# A minibinder against the helical surface of GrpE

The binder covered a largely hydrophobic, helical surface of protein GrpE from a Myxococcales bacterium. Leucine, valine and phenylalanine side chains lined its centre, with arginines and an aspartate along its margins. The binder was an 81-residue protein of three helices. All structures and outcomes described here were predicted by computation, and none was measured experimentally.

Target sequence: MSDEEVNESVESEDADASEEATDAPDDGAEAAAEEEAPAVEPAPSAADEVAALQRQLEEWKTRAYRSAADLDNLRKRFQKERDELRKFGVEGLIKDLLPVVDNLERAMSHASSGDGLIEGVKMVLRQFTQTMGRYGAEPFDAVGQPFDPTLHEAMTQMVSTEVEPGHVSSVFQRGWMLHGRLVRPAMVIVAKAPEGQDEAEA

Starting binder sequence: SDEAVERLREQLAELVRTHSERAFPSDSEEEREEIVADFVEQFMPLVGEAREAGPVDIDDLIASVTEARRRLAEALAEAAQ

Folding the sequences together gives this model.
């Protein structure tokens, strides 16, 4: 019977009136024979007492089961809401960081390839992108893919010999997803057929 | 220039901190500061390498982060109405 620094779950008696001492004490009991009632009152039959206790037990079982189910349903709902908030709570942060990433990518696209300093910047930019990936944000590759208006926004069309007409020939600005949801479409240039080819098919 | 880098660091840290407070309000302050450290510690070496390489203008990066903070402050003010 521990309780705490000082003992007394008092409680006890507390179960009952307020005094205390040991536990709903509760003691094995044999305060025995505290007093016998006079014989003048009819006692309920043992069957009546068992029936009453059984009914009371069933009532408490029903209440306990309902309360447990209610708590479980509430816990499930809160956990689902919490999971959604954590997944998408960083959307604003990701959107605010993308222009900064874009500026760095744009600056590097104008630098000479093979420069050791530029390769260092590319490595650290990849590490930063991996940090965004730990929070569910990932860029997607658009070059060579068919143009998809649900993922891509076409800035212009240009003749290309490297990809099929109607496919993305280059990416001006990368698109990004957050846990599979589009945060920003890719800004792309779409390949078109060389002049004259369209006439041959018309 | 070194002063601009420190300004950028401070602006970025505050941007991430404000977002982390909104996104994870039940996290402890220490947990939210880990998020700030994740982004700032990975971003600031990139700024250092990009400045050494030459084509990156740190003032453009500061402007981007400052604009993001301005938009965030505006959004928070509208939500409080």
């Amino acid at each position: 019977m521990s309780d705490e620094e000082v003992n007394e779950s008092v409680e006890s008696e507390d179960a009952d009136a307020s005094e205390e001492a040991t536990d709903a004490p509760d003691d094995g009991a044999e305060a025995a024979a505290e007093e016998e009632a006079p014989a003048v009152e009819p006692a309920p039959s043992a069957a009546d007492e068992v029936a009453a206790l059984q009914r009371q037990l069933e009532e408490w079982k029903t209440r306990a089961y309902r309360s447990a189910a209610d708590l479980d349903n509430l816990r499930k709902r809160f956990q689902k809401e919490r999971d959604e908030l954590r997944k998408f709570g960083v959307e604003g942060l990701i959107k605010d960081l993308l222009p900064v990433v874009d500026n760095l990518e744009r600056a590097m696209s104008h630098a000479s390839s093979g420069d050791g300093l530029i390769e260092g910047v590319k490595m650290v930019l990849r590490q930063f992108t991996q940090t965004m990936g730990r929070y569910g944000a990932e860029p997607f590759d658009a070059v060579g893919q068919p143009f998809d208006p649900t993922l891509h926004e076409a800035m212009t069309q240009m003749v290309s010999t490297e990809v099929e007409p109607g496919h993305v020939s280059s990416v001006f600005q990368r698109g990004w997803m957050l846990h599979g949801r589009l945060v920003r479409p890719a800004m792309v240039i779409v390949a078109k057929a060389p002049e004259g080819q369209d006439e041959a098919e018309a | 220039s070194d002063e601009a880098v420190e300004r950028l660091r401070e602006q970025l840290a505050e941007l991430v901190r404000t977002h982390s407070e909104r996104a994870f309000p039940s996290d402890s302050e220490e947990e939210r500061e880990e998020i700030v450290a994740d982004f700032v510690e990975q971003f600031m070496p990139l700024v250092g390498e990009a400045r050494e390489a030459g084509p990156v203008d740190i003032d453009d990066l500061i402007a981007s982060v400052t604009e993001a903070r301005r938009r965030l402050a505006e959004a928070l003010a509208e939500a409080a109405q």

Each variant was built on the current lead, the best design up to that point, and compared with it. Substitutions always refer to the binder.

## Helix 2 and its surroundings

The Ser26Asp/Glu49Ala variant showed better predicted binding. Loop position 26 had no stable target contact with either residue. On helix 2, Glu49 had lain against the target's Val121 and Val124, and alanine retained Val121. Removing a charge from this nonpolar patch may have helped, although neither substitution was tested alone. Both were carried forward.

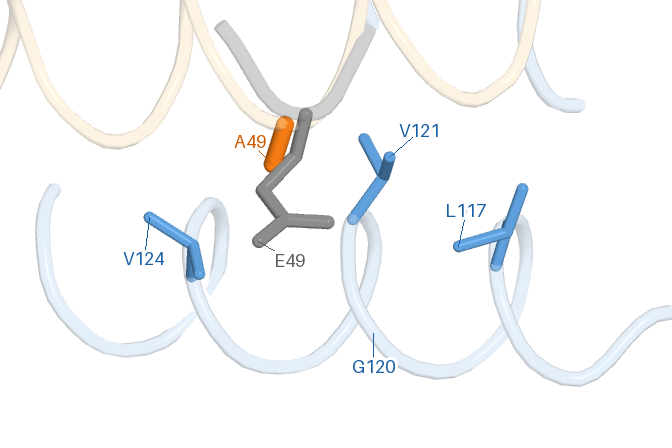
Glu49Ala beside target Leu117, Gly120, Val121 and Val124, with the old side chain in gray, the new one in orange and target residues in blue. Here and below, any dashes link polar atoms that lie close in one sampled model; a bond that most other predictions lack is treated as absent in the text.

Leu46Ile made essentially no difference to predicted complex formation. Leu46, on helix 2, met target Leu104, Val124 and Leu125, and isoleucine kept these while adding Phe128. The patch apparently accepted either shape of a medium-sized aliphatic side chain. Leucine was retained.

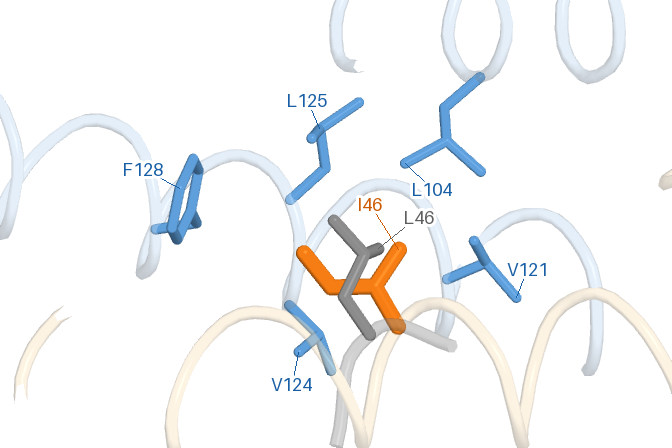
Leu46Ile with target Leu104, Val121, Val124, Leu125 and Phe128.

Ile35Val was probably indistinguishable from the current lead in modelled affinity and was not adopted. Both side chains, early in helix 2, rested against target Tyr135, suggesting that isoleucine's extra carbon contributed little.

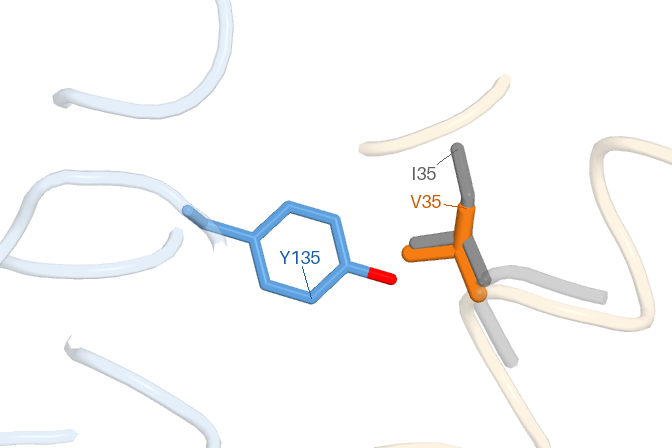
Ile35Val next to target Tyr135.

With Ile35Met/Ala68Leu, recognition of the target was expected to deteriorate, and the pair was discarded. Met35 still met target Tyr135, and Leu68 on helix 3 still met Asp96, but binder Phe39 lost Thr131 and Ala53 lost Leu117. A bulkier hydrophobe beside the aspartate may have been unfavorable, though the methionine could also have been responsible.

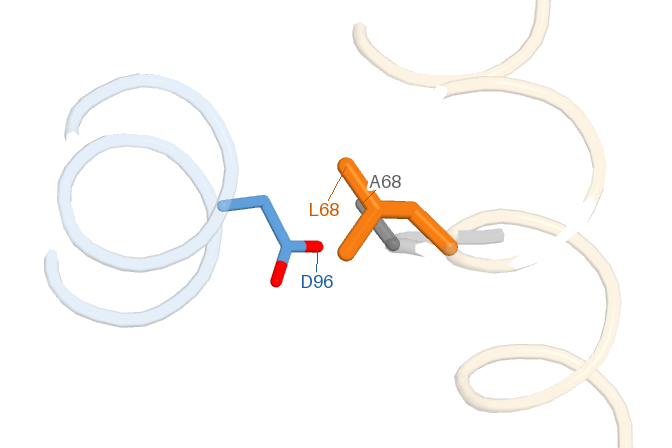
Ala68Leu next to target Asp96.

## The polar margin and the central patch

When His19Phe/Asp27Pro was set against the current lead, its predicted binding was far inferior, and the variant could not be placed reliably on the target. His19 on helix 1 had donated or accepted hydrogen bonds with target Asp96 and the Leu93 backbone, while loop residue Asp27 had formed a salt bridge with Arg86. Neither replacement side chain could make such bonds, a plausible reason for the loss. The pair was dropped.

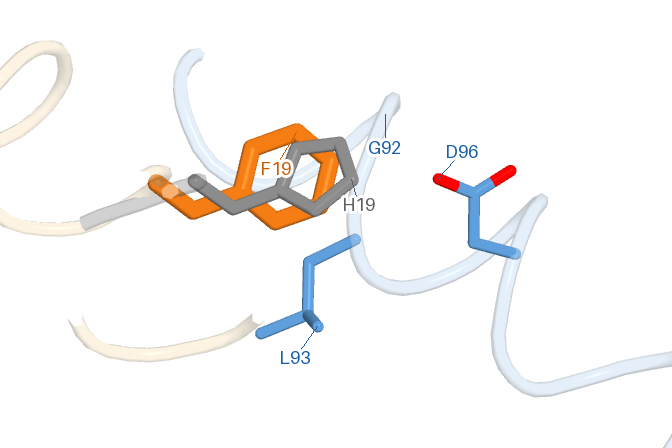
His19Phe, with the variant overlaid on the earlier design's pose, near target Gly92, Leu93 and Asp96.

Incorporating Gln42Ser/Pro45Trp did not appreciably alter predicted affinity. On helix 2, Gln42 had rested against target Thr131, whereas serine hydrogen-bonded to it and touched Phe128. Tryptophan extended proline's marginal contact with Val124 and reached Gln127, but binder Pro55 lost Ile118. The new contacts brought no net benefit, and the lead stood.

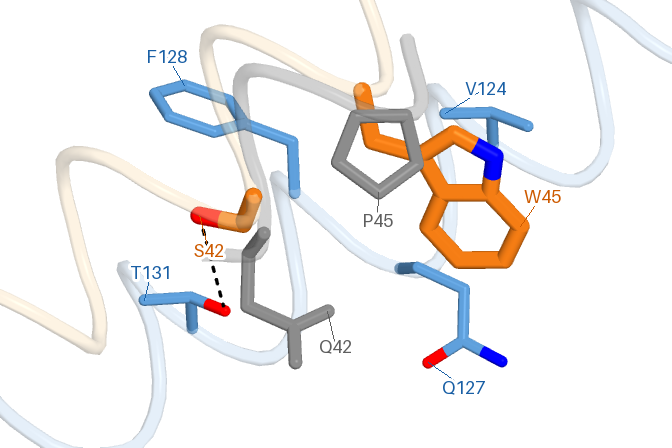
Gln42Ser/Pro45Trp with target Val124, Gln127, Phe128 and Thr131.

The Gln42Arg/Ala53Leu variant showed poorer predicted binding and was set aside. Arg42 exchanged target Thr131 for Phe128. Leu53, at the end of helix 2, kept Leu117 and added Met108, Ala111, Ile118 and Val121, yet binder Pro55 and Val56 lost Ile118 and Leu104, respectively. The leucine may have displaced the adjoining loop, or the arginine may have suited its nonpolar neighbor poorly.

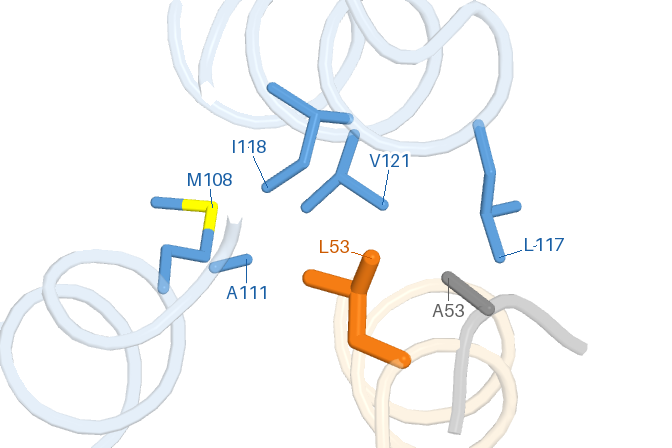
Ala53Leu among target Met108, Ala111, Leu117, Ile118 and Val121.

For Leu46Thr/Leu61Glu, the predicted consequence for complex formation was a large loss, with no dependable binding arrangement. Both leucines, on helices 2 and 3, had contacted target Leu104, and Leu46 had also covered Val124 and Leu125. A small polar residue and a charged one were presumably poor partners for this hydrophobic surface. Neither was kept.

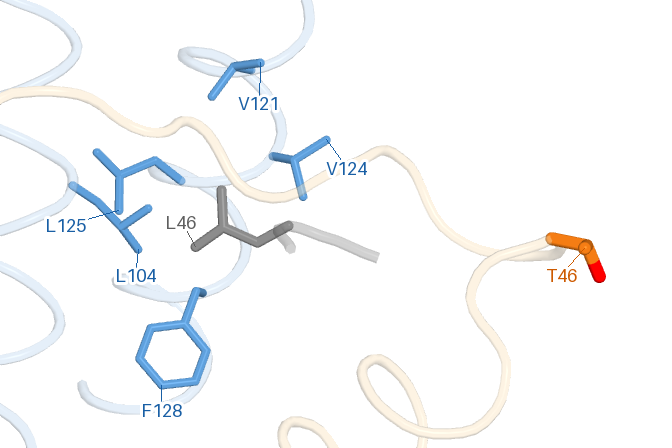
Leu46Thr, with the variant superposed on the earlier design's pose, near target Leu104, Val121, Val124, Leu125 and Phe128.

Leu46Arg/Glu52Ile was predicted to bind far more loosely than the current lead, and its position on the target was uncertain. Glu52 on helix 2 had only grazed target Leu117, so the likelier cause was the charge introduced at position 46 among Leu104, Val124 and Leu125. The pair was rejected without being separated.

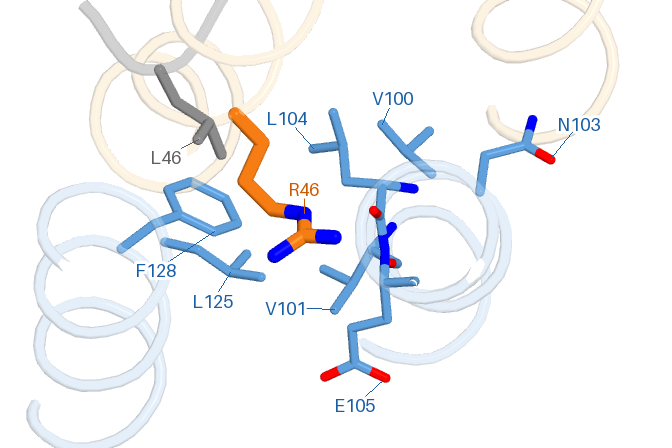
Leu46Arg, with the variant overlaid on the earlier design's pose, near target Val100, Val101, Asn103, Leu104, Glu105, Leu125 and Phe128.

## Mid-helix 2, helix 1 and the connecting loop

With Gln42Gly, recognition of the target was expected to improve. Glycine gave up the glutamine's contact with target Thr131, only brushing it and Phe128. Nearby, binder Phe43 gained Val101, Leu46 gained Met108 and Val47 gained Leu104, while Phe39 lost Phe128 and Thr131, and Ala53 lost Leu117. Removing the side chain may have let helix 2 settle more favorably on the hydrophobic patch. This variant became the current lead.

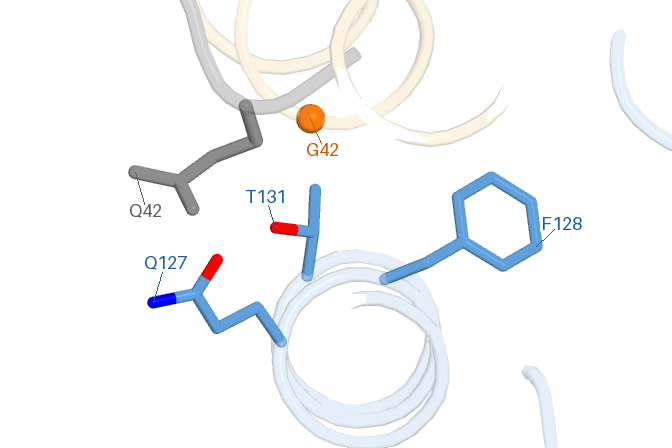
Gln42Gly beside target Gln127, Phe128 and Thr131.

His19Arg was compared with the new lead, and its computed binding was far inferior. Arginine still lay against target Gly92 and Leu93 and formed a salt bridge with Asp96, but the hydrogen bond to the Leu93 backbone disappeared. Binder Ala53 also lost Met108 and Ala111. The site appeared to favor histidine's compact hydrogen-bonding geometry over a complementary charge, and histidine stayed.

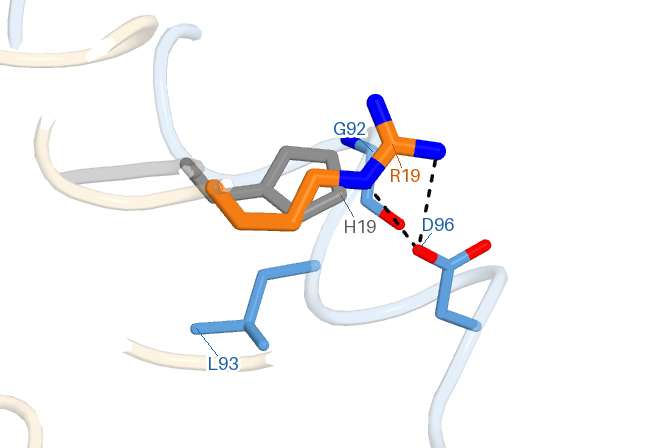
His19Arg with target Gly92, Leu93 and Asp96.

Introducing Asp27Gln reduced predicted affinity. The loop aspartate had paired with target Arg86, whereas neutral glutamine found no lasting partner. Contacts elsewhere shifted in both directions, including a new hydrogen bond from binder Ser64 to target Asn103, but apparently did not make up for the salt bridge. Aspartate was retained.

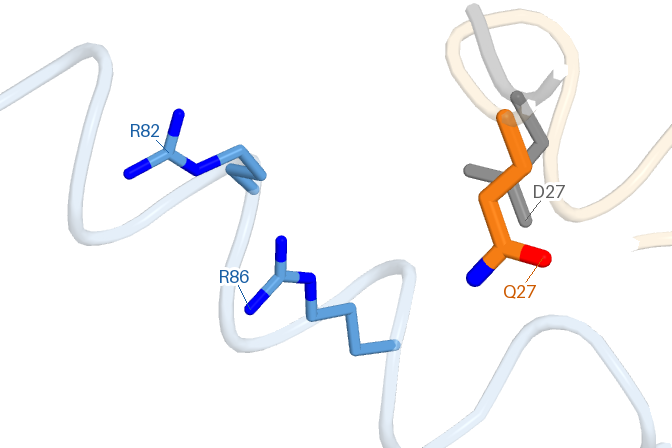
Asp27Gln near target Arg82 and Arg86.

The Phe24Met/Val47Asn variant showed weaker predicted binding and was not kept. Loop residue Phe24 had lain against target Arg86 and Val90, while methionine only skimmed Val90. Asn47 on helix 2 lost valine's contact with Leu104, and binder Phe43 lost Leu104 as well, despite some gains nearby. Each substitution removed nonpolar contact, so either could have accounted for the result.

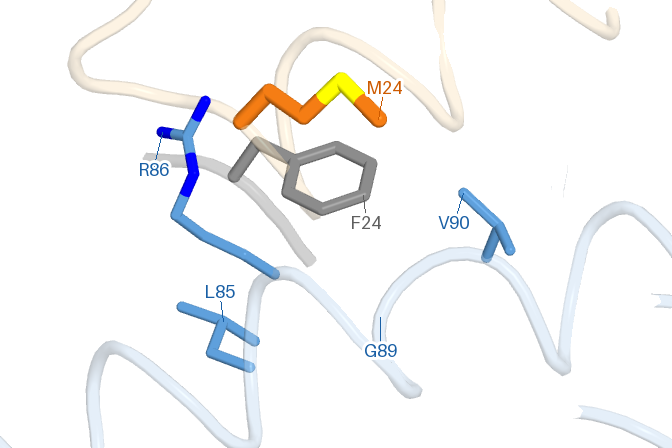
Phe24Met with target Leu85, Arg86, Gly89 and Val90.

Asp26Gln/Phe43Tyr caused a large predicted loss in complex formation and was discarded. Gln26 gave up the aspartate's slight contact with target Arg82. Tyr43 on helix 2 kept Val100, Leu104 and Phe128 but lost Val101. Burying a hydroxyl among these hydrophobic residues was a plausible cost, although the loss of negative charge near Arg82 may also have mattered.

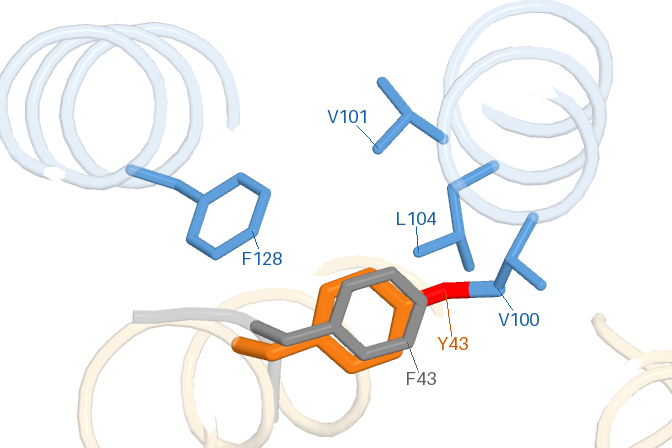
Phe43Tyr among target Val100, Val101, Leu104 and Phe128.

## The outer helices and the loop after helix 2

Ala53Ser/Arg71Glu probably matched the current lead in modelled affinity and was not adopted. Serine preserved alanine's contacts with target Met108 and Ala111. Glu71 on helix 3 lost the arginine's salt bridge with Asp96, suggesting that this ion pair was dispensable, at least in this combination.

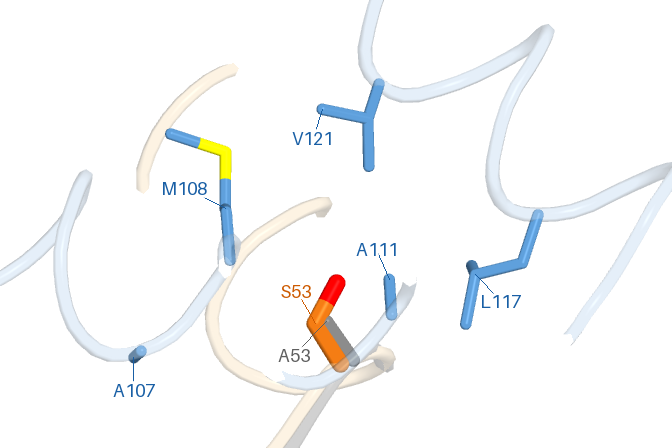
Ala53Ser near target Ala107, Met108, Ala111, Leu117 and Val121.

With Val16Trp/Leu46Tyr, recognition was expected to deteriorate sharply, and no reliable complex emerged. Val16 on helix 1 had contacted target Leu93, while Leu46 had fitted among Leu104, Met108, Val124, Leu125 and Phe128. Large aromatic rings may have overfilled either site. The lead was unchanged.

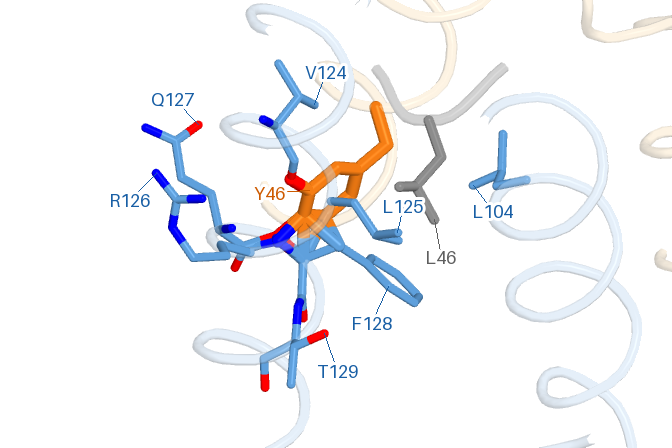
Leu46Tyr near target Leu104, Val124, Leu125, Arg126, Gln127, Phe128 and Thr129.

Ser20Ile/Pro55Leu was set against the current lead, and its predicted binding proved superior. On helix 1, Ser20 had lacked a stable contact, and isoleucine lightly touched target Val90 and Leu93. In the loop after helix 2, Pro55 had only grazed Ala107, whereas leucine reached Leu104, Ala107, Ile118 and Val121. Binder Pro25 also gained Leu85, although Phe43 lost Val101 and Leu104. Fuller hydrophobic coverage probably explained the gain, and both substitutions were carried forward.

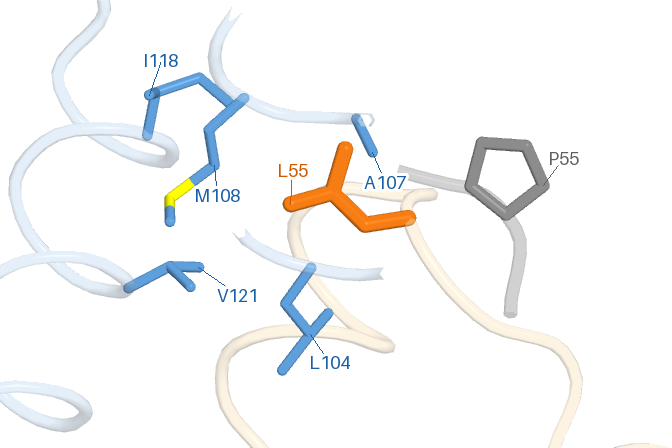
Pro55Leu, with the earlier binder overlaid on the new pose, among target Leu104, Ala107, Met108, Ile118 and Val121.

Incorporating Leu55Ala lowered predicted affinity. Alanine lost target Leu104, Ile118 and Val121 and retained only a marginal contact with Ala107. Binder Pro25 and Ala50 also lost Leu85 and Leu104, respectively. This single substitution indicated that the leucine side chain itself contributed, and it was retained.

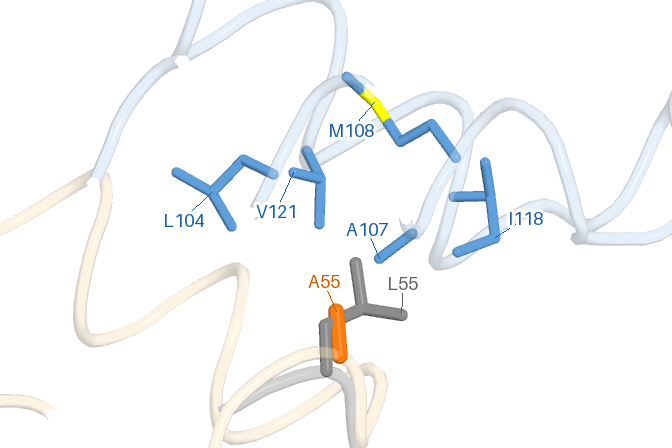
Leu55Ala with target Leu104, Ala107, Met108, Ile118 and Val121.

## The complete interface

The best design carried Ser20Ile/Ser26Asp/Gln42Gly/Glu49Ala/Pro55Leu. It was predicted to bind far better than the starting design, with a confidently modelled interface in which binder Asp26 formed a salt bridge with target Arg82.

Final binder sequence: SDEAVERLREQLAELVRTHIERAFPDDSEEEREEIVADFVEGFMPLVGAAREAGLVDIDDLIASVTEARRRLAEALAEAAQ

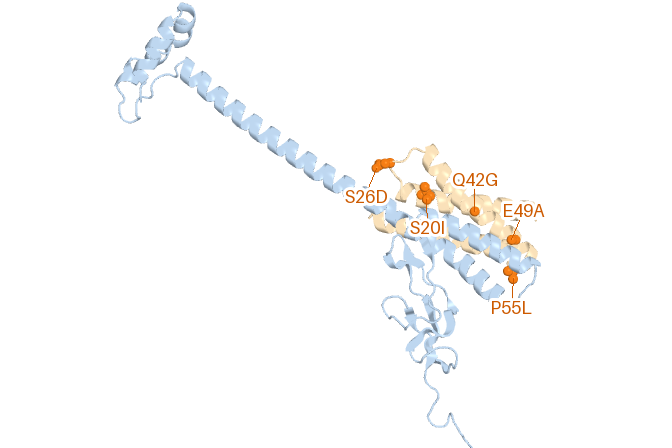
The final complex, with the target in pale blue, the binder in pale orange and side chains that differ from the start as orange spheres.

The predictions favored a hydrophobic binder face, with Phe39, Phe43 and Leu46 covering the target surface around Leu93, Leu97, Val100, Leu104, Leu125 and Phe128, and Leu55 reaching toward Ile118 and Val121. Binder position 46 accepted leucine or isoleucine, whereas every paired variant placing a polar, charged or aromatic residue there fared far worse. Glycine was favored at 42, and the lead kept small residues at 49 and 53.

At the margins, the predictions favored binder His19 hydrogen-bonding to target Asp96 and the Leu93 backbone, Phe24 against Arg86 and Val90, and an acidic loop facing Arg82 and Arg86. They argued against lengthening His19 to arginine, neutralizing Asp27, shortening Leu55 or introducing polar groups into the central patch. Added bulk and extra contacts alone did not ensure better predicted binding.